Designing a nanobody against a fungal thioredoxin

The binder covered a patch of thioredoxin made from the start of a helix and the loops beside it. This surface, from the protein of a fungus of uncertain classification (Fungi incertae sedis), offered a tryptophan, several other nonpolar side chains, exposed backbone and a few charges.

Target sequence: MVKVLSTKKEWDELYDSGAKIAVDFFAEWCGPCKFISPYFAELSEKYPDITFVKIDVDSDELGPVAEELGISAMPTFKVFHKKKQVSELVGASKDKLKDLVDSLHSHE

Starting nanobody sequence: DVQLVESGGGLVQAGGSLRVSCAASGRIDDSFIIGWFRQAPGKEREFVAAIILLDDSTYYADSVKGRFTISRDSAKNTVYLQMNSLKPEDTAVYYCAARLEYLIGRPSNPSAYTYWGQGTQVTVSS

Modelled complex:
Amino acid sequence: MVKVLSTKKEWDELYDSGAKIAVDFFAEWCGPCKFISPYFAELSEKYPDITFVKIDVDSDELGPVAEELGISAMPTFKVFHKKKQVSELVGASKDKLKDLVDSLHSHE
Amino acid sequence: DVQLVESGGGLVQAGGSLRVSCAASGRIDDSFIIGWFRQAPGKEREFVAAIILLDDSTYYADSVKGRFTISRDSAKNTVYLQMNSLKPEDTAVYYCAARLEYLIGRPSNPSAYTYWGQGTQVTVSS
Repeated sequence: MVKVLSTKKEWDELYDSGAKIAVDFFAEWCGPCKFISPYFAELSEKYPDITFVKIDVDSDELGPVAEELGISAMPTFKVFHKKKQVSELVGASKDKLKDLVDSLHSHE
Repeated sequence: DVQLVESGGGLVQAGGSLRVSCAASGRIDDSFIIGWFRQAPGKEREFVAAIILLDDSTYYADSVKGRFTISRDSAKNTVYLQMNSLKPEDTAVYYCAARLEYLIGRPSNPSAYTYWGQGTQVTVSS
């Protein structure tokens, strides 16, 4: 199950935990975002060691976080571990998204 | 690149109808959002309606909901704005605009649009 974060506190607590995190940066009106979202959710069920979350770039609280992280196109996926960005993917490729998640899963 | 040309503006009585058109040079592909904006004298440009070409989903300003309909003819690379139940406050220059849908910015945000037409005047008499 993939949670849509709504507050900066939720993001900060998750990030500061050092967990393996996969983030889908999206907007409600973005067609490619809608296309890839079910697949992102499918991956979340296969990788229990990774916390999958979504951030709406139009969110009042989390829009500034997306801007600070350099999001300029959607969807953008960023993966984090140990309080560090490990990698990212811009665009709605299922194959590349799986590769991104696999690389996080194997990250030490 | 994309060029946009509006047409179909004119003078119409309050309560009447008018359809304006936005023709793109070359082909409009499905990665674009097409929006209509309007600007009355002495006022800022305001959002009217937008259509997401990928799935034909539409967005409307509250002031025009139920009266205006945005649509497209994919065979002609043309987007239409059907304006019904027109009011004097709908008087403005109507601009067609285009942007890539995957970029940051709401469909209602004029700053998100890269390409703009020259505008067509709509005047609603009381």

Numbering runs sequentially along each chain and follows no antibody scheme. All structures and binding outcomes described here came from computer prediction and were not measured.

At the start, the binder's I33 (CDR1), Y59 (CDR2), R99 and P107 (both CDR3) gathered around target W29. In CDR2, L54 rested on target G31 and D55 formed a salt bridge with target K34. Along CDR3, E101 met target P32, residues 102 and 104 made backbone hydrogen bonds to the target, and R106 lay against target D58. Each mutant was made from, and compared with, the best design so far, called the parent.

Mutant 1. Introduced into CDR3, I to V at position 104 improved the predicted affinity. Like isoleucine, valine sat against target V57, I71, S72 and M74 and made a backbone hydrogen bond with S72. The unchanged contacts did not explain the gain, although a side chain one carbon smaller may have fitted more comfortably. This mutant became the parent.

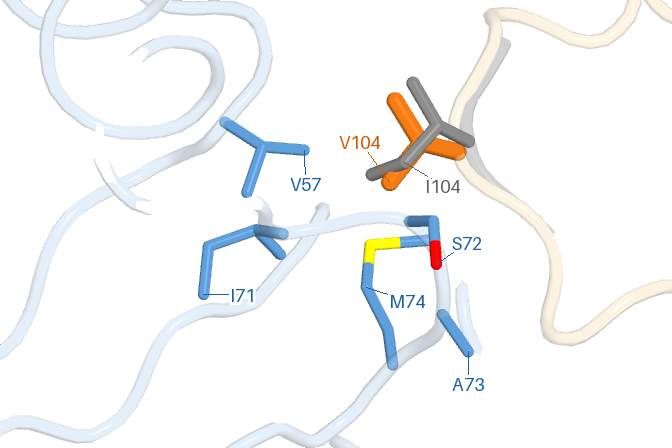
I to V at position 104 beside target V57, I71, S72, A73 and M74, with the old side chain gray, the new one orange and target residues blue. Here and below, any dashes link polar atoms that lie close in one sampled model; the text counts only contacts that most of the models share.

Mutant 2. With Y to W at position 59 and G to D at position 105, the design came out far behind the parent in the prediction. Y59 had leaned on target W29, and G105 had grazed it. The mutant could not be placed reliably on the target. Both mutations added bulk near W29, but their effects could not be separated here.

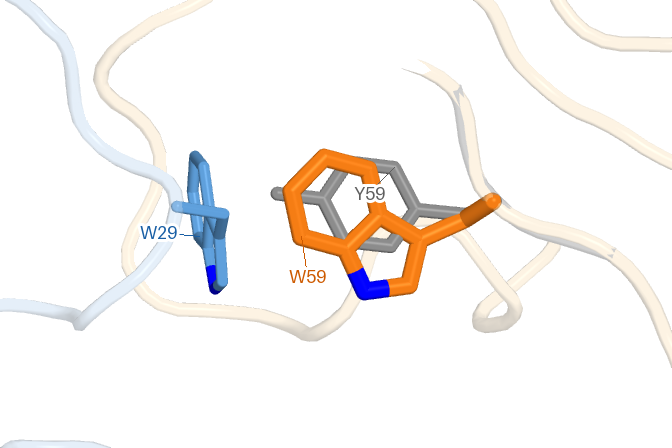
Y to W at position 59 near target W29, with the mutant overlaid on the parent's pose.

Mutant 3. The effect of E to V at position 101 was predicted to be much weaker binding. In the parent, the glutamate accepted a hydrogen bond from the backbone of target G31. Valine, with no side-chain oxygen, lost that bond and only brushed target W29. This suggested that the position needed a polar group.

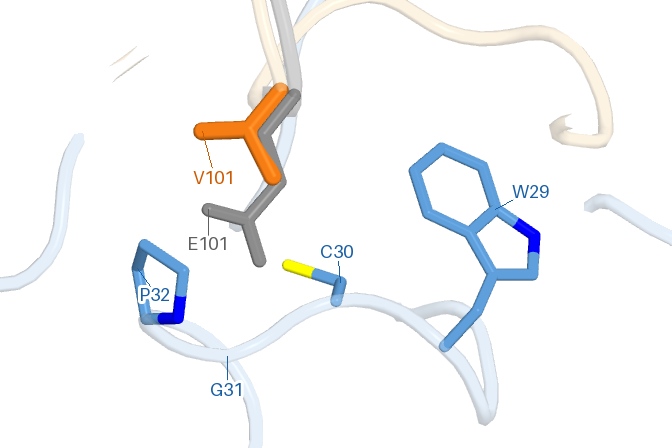
E to V at position 101 beside target W29, C30, G31 and P32.

Mutant 4. Introduced together, I to F at position 52 and E to M at position 101 severely compromised the predicted affinity. I52, in CDR2, had pressed against target W29, and E101 had bonded to target G31. No dependable binding mode emerged. Losing the glutamate's oxygens was a plausible cause, though the larger ring at 52 might also have crowded W29.

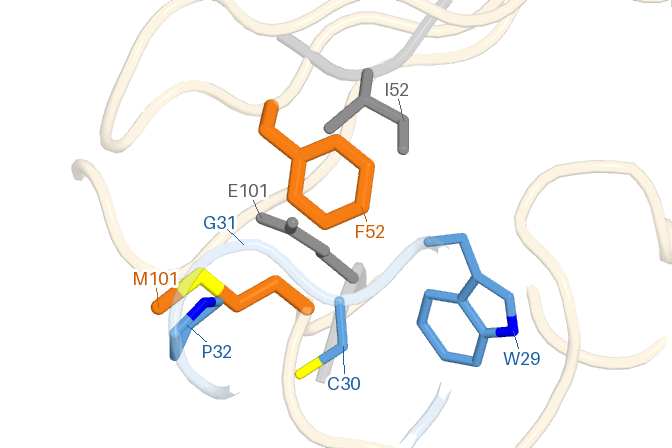
I to F at position 52 and E to M at position 101, with target W29, C30, G31 and P32.

Mutant 5. When R to M at position 99 and V to F at position 104 were modelled, the design fell far behind the parent. R99 had lain against target W29, and V104 had nestled among target V57, I71, S72 and M74. The mutant's placement was uncertain. Phenylalanine may have been too large for the valine's site, but the mutation at 99 could also have contributed.

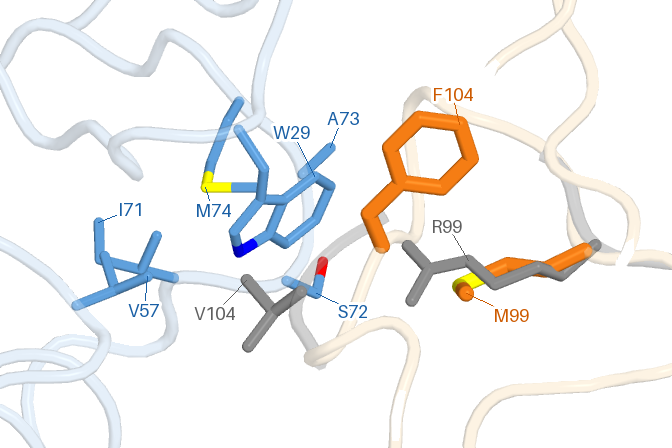
R to M at position 99 and V to F at position 104, overlaid on the parent's pose, with target W29, V57, I71, S72, A73 and M74.

Mutant 6. The effect of R to K at position 99 with Y to S at position 102 was computed to be stronger binding. Lysine touched target W29 more lightly than arginine had. Serine kept the backbone hydrogen bond to target M74, which needed no aromatic ring. Elsewhere, the binder's D55 lost its salt bridge to target K34, and Y59 eased off W29. These contacts did not account for the gain, and both mutations were carried forward.

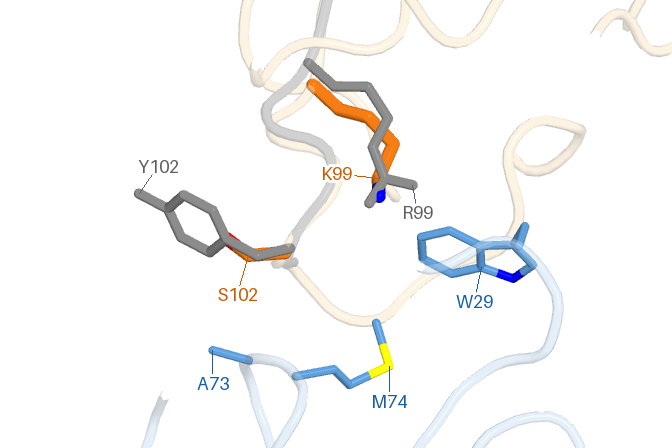
R to K at position 99 and Y to S at position 102, with target W29, A73 and M74.

Mutant 7. Placed in the binder together, L to W at position 103 and R to I at position 106 greatly reduced the computed affinity. L103 had skimmed target W29, S72, A73 and M74, while R106 had lain along target D58 and hydrogen bonded to its backbone. The mutant had no trustworthy pose. Tryptophan may have crowded the loop, and isoleucine offered neither a side-chain donor nor a positive charge to D58.

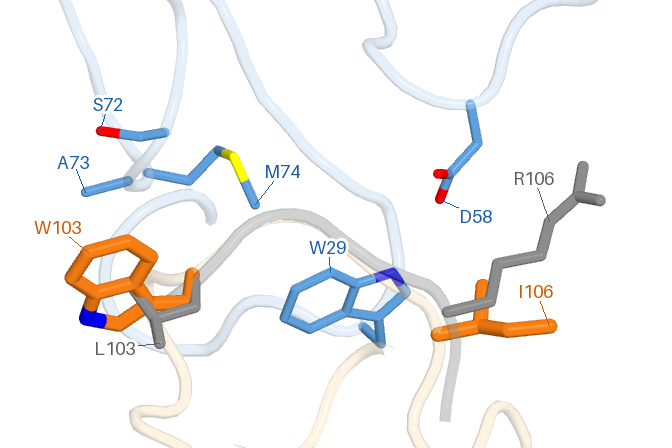
L to W at position 103 and R to I at position 106, with target W29, D58, S72, A73 and M74.

Mutant 8. Modelled with E to Q at position 101, the design came out about level with the parent. Glutamine kept the hydrogen bond to target G31 and also met target P32. The binder's L54 gained contact with G31 and its D55 bridged to target K34 again, while V104 lost target V57. A neutral acceptor thus seemed to serve as well as a charged one. The parent was retained.

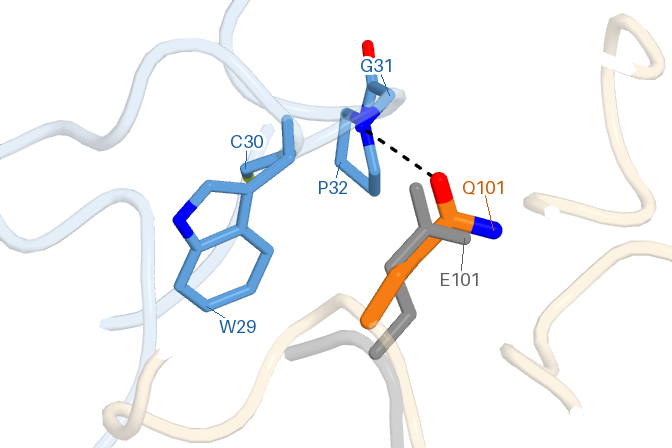
E to Q at position 101 beside target W29, C30, G31 and P32.

Mutant 9. The expected effect of S to R at position 102 with R to K at position 106 was little change in binding. R102 preserved the backbone bond to target M74. K106 stayed against target D58 without arginine's hydrogen bond, and V104 slipped away from target V57. Both positions appeared to have some latitude, unless the effects cancelled. Neither mutation was kept.

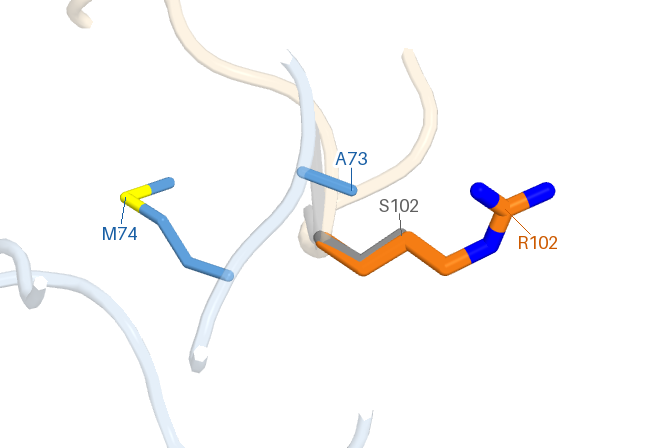
S to R at position 102 beside target A73 and M74.

Mutant 10. Introduced alone, G to N at position 105 sharply lowered the predicted affinity. Glycine had made only glancing contact with target W29, yet with asparagine no convincing complex was found. Glycine can adopt backbone angles and enter spaces that other residues find difficult, so its role may have been to shape the loop.

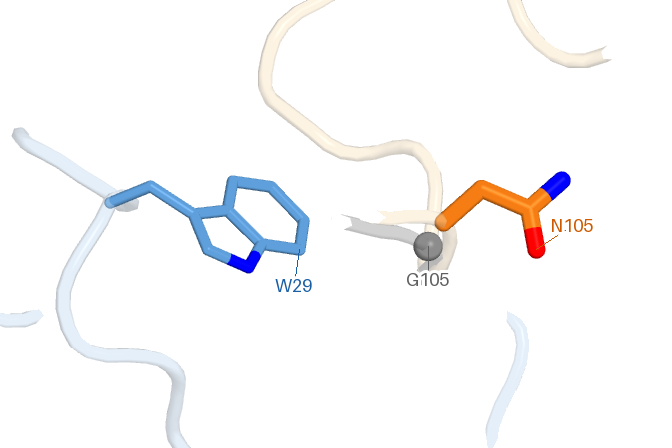
G to N at position 105 near target W29.

Mutant 11. When S to E at position 102 and L to F at position 103 were tested, the design was predicted to trail the parent. E102 kept the backbone bond to target M74, and F103 settled on target A73 in place of leucine's light, scattered contacts. The binder's L54 gained target G31, while V104 lost target V57. The contacts gave no clear reason for the decline.

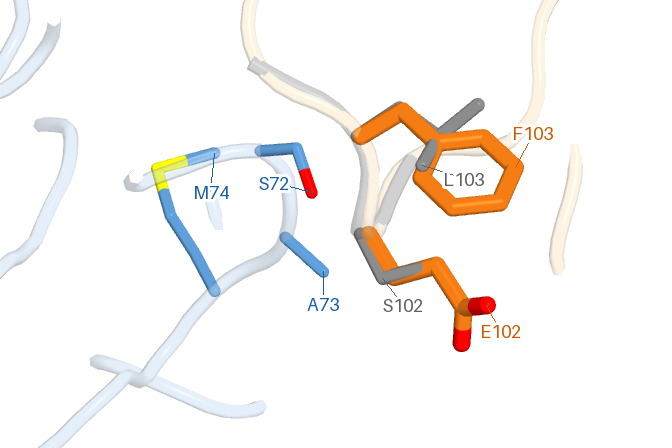
S to E at position 102 and L to F at position 103, with target S72, A73 and M74.

Mutant 12. The effect of E to I at position 101 with S to R at position 102 was predicted to be far weaker binding. Isoleucine lay against target W29 and C30 but gave up the hydrogen bond to G31. R102 held its backbone bond to target M74, and V104 lost target V57. Because mutant 9 had tolerated R102, suspicion fell on isoleucine: nonpolar contact apparently could not replace the bond.

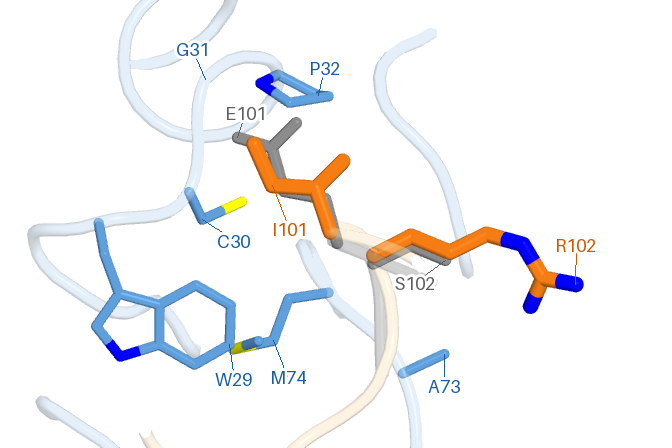
E to I at position 101 and S to R at position 102, with target W29, C30, G31, P32, A73 and M74.

Mutant 13. Introduced into CDR3, V to M at position 104 badly compromised the modelled affinity. Methionine reached the same target residues, V57, I71, S72 and M74, and kept the backbone bond to S72. The binder even gained contacts, from D55 to target K34 and from E101 to target P32. None of this explained the loss, but the site may have preferred a compact, branched side chain to a long, flexible one.

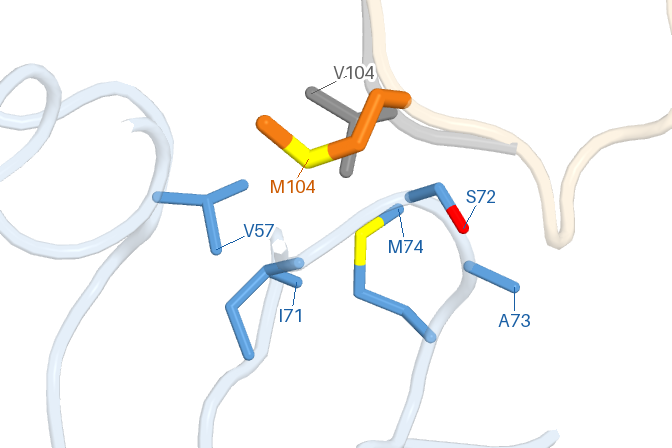
V to M at position 104 beside target V57, I71, S72, A73 and M74.

Mutant 14. With I to F at position 33 and V to S at position 104, the design finished well behind the parent in the prediction. I33 had rested on target W29 and V104 in its largely nonpolar site, whereas the mutant's position on the target was unresolved. Serine may have been too small and polar, or phenylalanine too bulky beside W29.

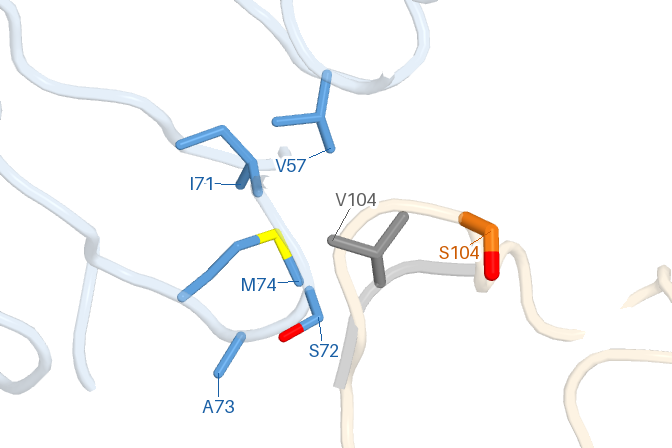
V to S at position 104, overlaid on the parent's pose, with target V57, I71, S72, A73 and M74.

Mutant 15. The effect of Y to Q at position 59 with E to D at position 101 was expected to be tighter binding. Residue 59 only grazed target W29 before and after. Aspartate kept the hydrogen bond to target G31 and added contact with C30. The binder's L54 regained G31 and D55 its salt bridge with target K34, while V104 lost target V57. The shorter acid may have drawn the binder toward the helix, though neither mutation was tested alone. Both passed into the new parent.

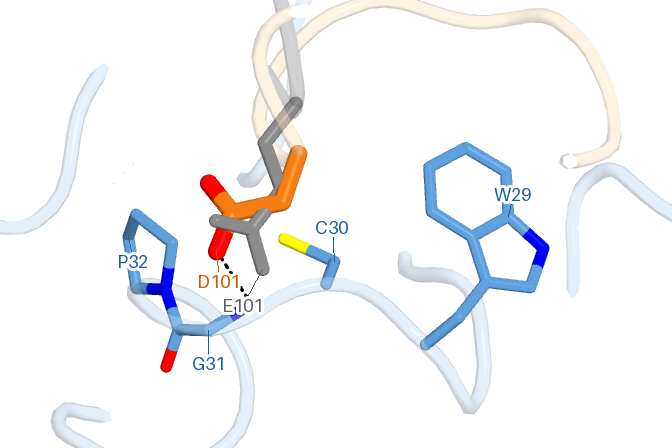
E to D at position 101 beside target W29, C30, G31 and P32.

Mutant 16. Introduced into this parent, G to S at position 105 greatly diminished the predicted affinity. Serine, like glycine, scarcely met target W29, so the contacts offered no explanation. That even a small side chain was costly supported the idea that the loop's shape depended on glycine.

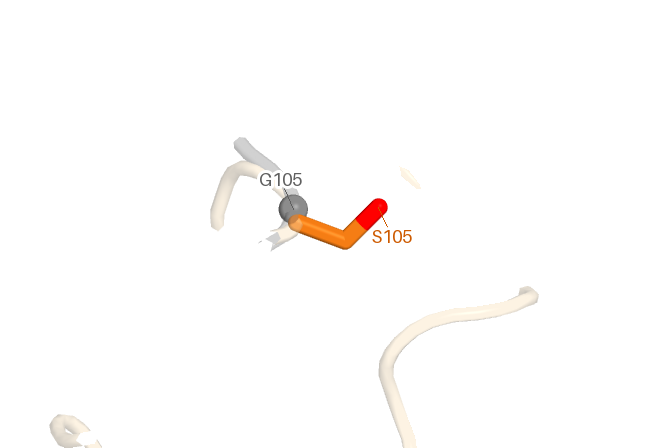
G to S at position 105, with no target residue close enough to be drawn.

Mutant 17. When G to D at position 105 was modelled by itself, the design came out far behind the parent. Glycine's faint contact with target W29 gave way to a complex with no reliable arrangement. This mutation might therefore have been enough to explain mutant 2, leaving the effect of tryptophan at 59 unknown.

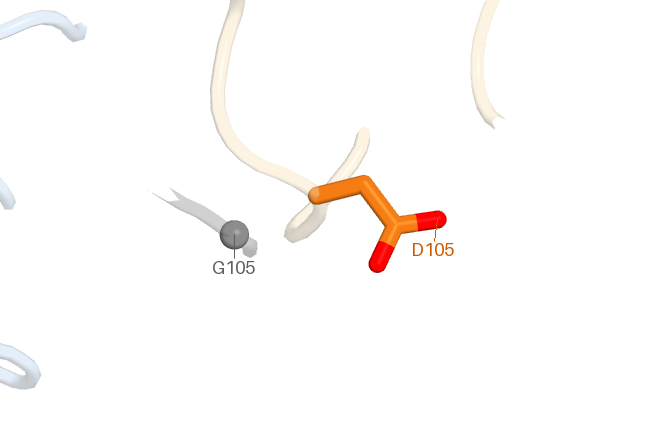
G to D at position 105, with no target residue near enough to appear.

Mutant 18. The predicted effect of L to F at position 54 was stronger binding. Leucine had rested on target G31, while phenylalanine covered both G31 and K34. The binder's L103 also settled against target A73. The flat ring probably suited the exposed glycine backbone and the hydrocarbon stretch of the lysine. The mutation was kept.

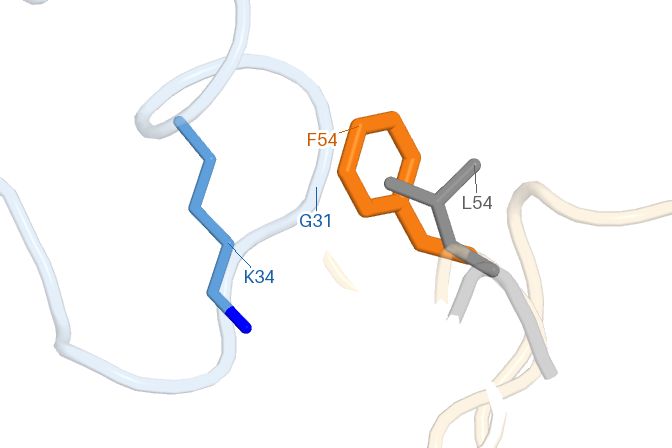
L to F at position 54 beside target G31 and K34.

Mutant 18 was the best design overall, with a confidently modelled interface and predicted binding far better than at the start. It carried F54, Q59, K99, D101, S102 and V104.

Final sequence: DVQLVESGGGLVQAGGSLRVSCAASGRIDDSFIIGWFRQAPGKEREFVAAIILFDDSTQYADSVKGRFTISRDSAKNTVYLQMNSLKPEDTAVYYCAAKLDSLVGRPSNPSAYTYWGQGTQVTVSS

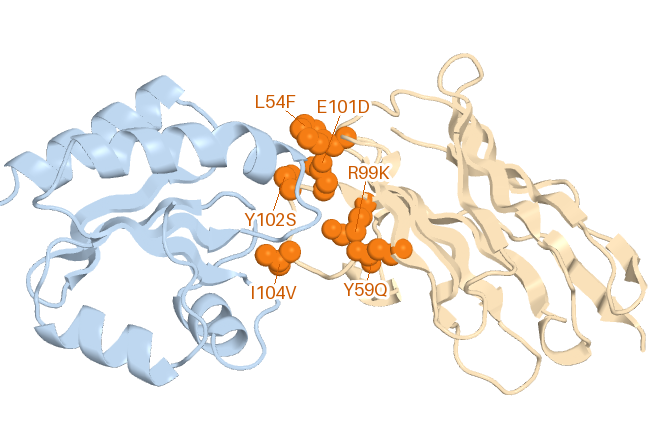
The final complex, with the target pale blue, the binder pale orange and the side chains that differ from the start as orange spheres.

On this target, the predictions favored a binder that engaged both the helix start and the neighboring loops. At the helix, they favored an aromatic ring at binder position 54 over target G31 and K34, and a hydrogen-bond acceptor at 101 for the G31 backbone. Aspartate filled that role in the best design, while every mutant with a nonpolar residue there fared badly. The binder's D55 paired with K34, although this bridge came and went without tracking the outcome.

Along the loops, the favored design made backbone bonds from binder 102 to target M74 and from 104 to target S72. Position 102 accepted varied side chains, but 104 did best with small, branched valine against target I71 and M74. The binder's L103 lay on target A73, and R106 formed a hydrogen bond and a salt bridge with target D58. Target W29 was held by the binder's I33, I52 and P107, and no mutant that placed a larger aromatic residue around it was favored, though each carried a second mutation. The clearest things to avoid, by these predictions, were a nonpolar residue at 101, a long side chain at 104 and the replacement of glycine at 105.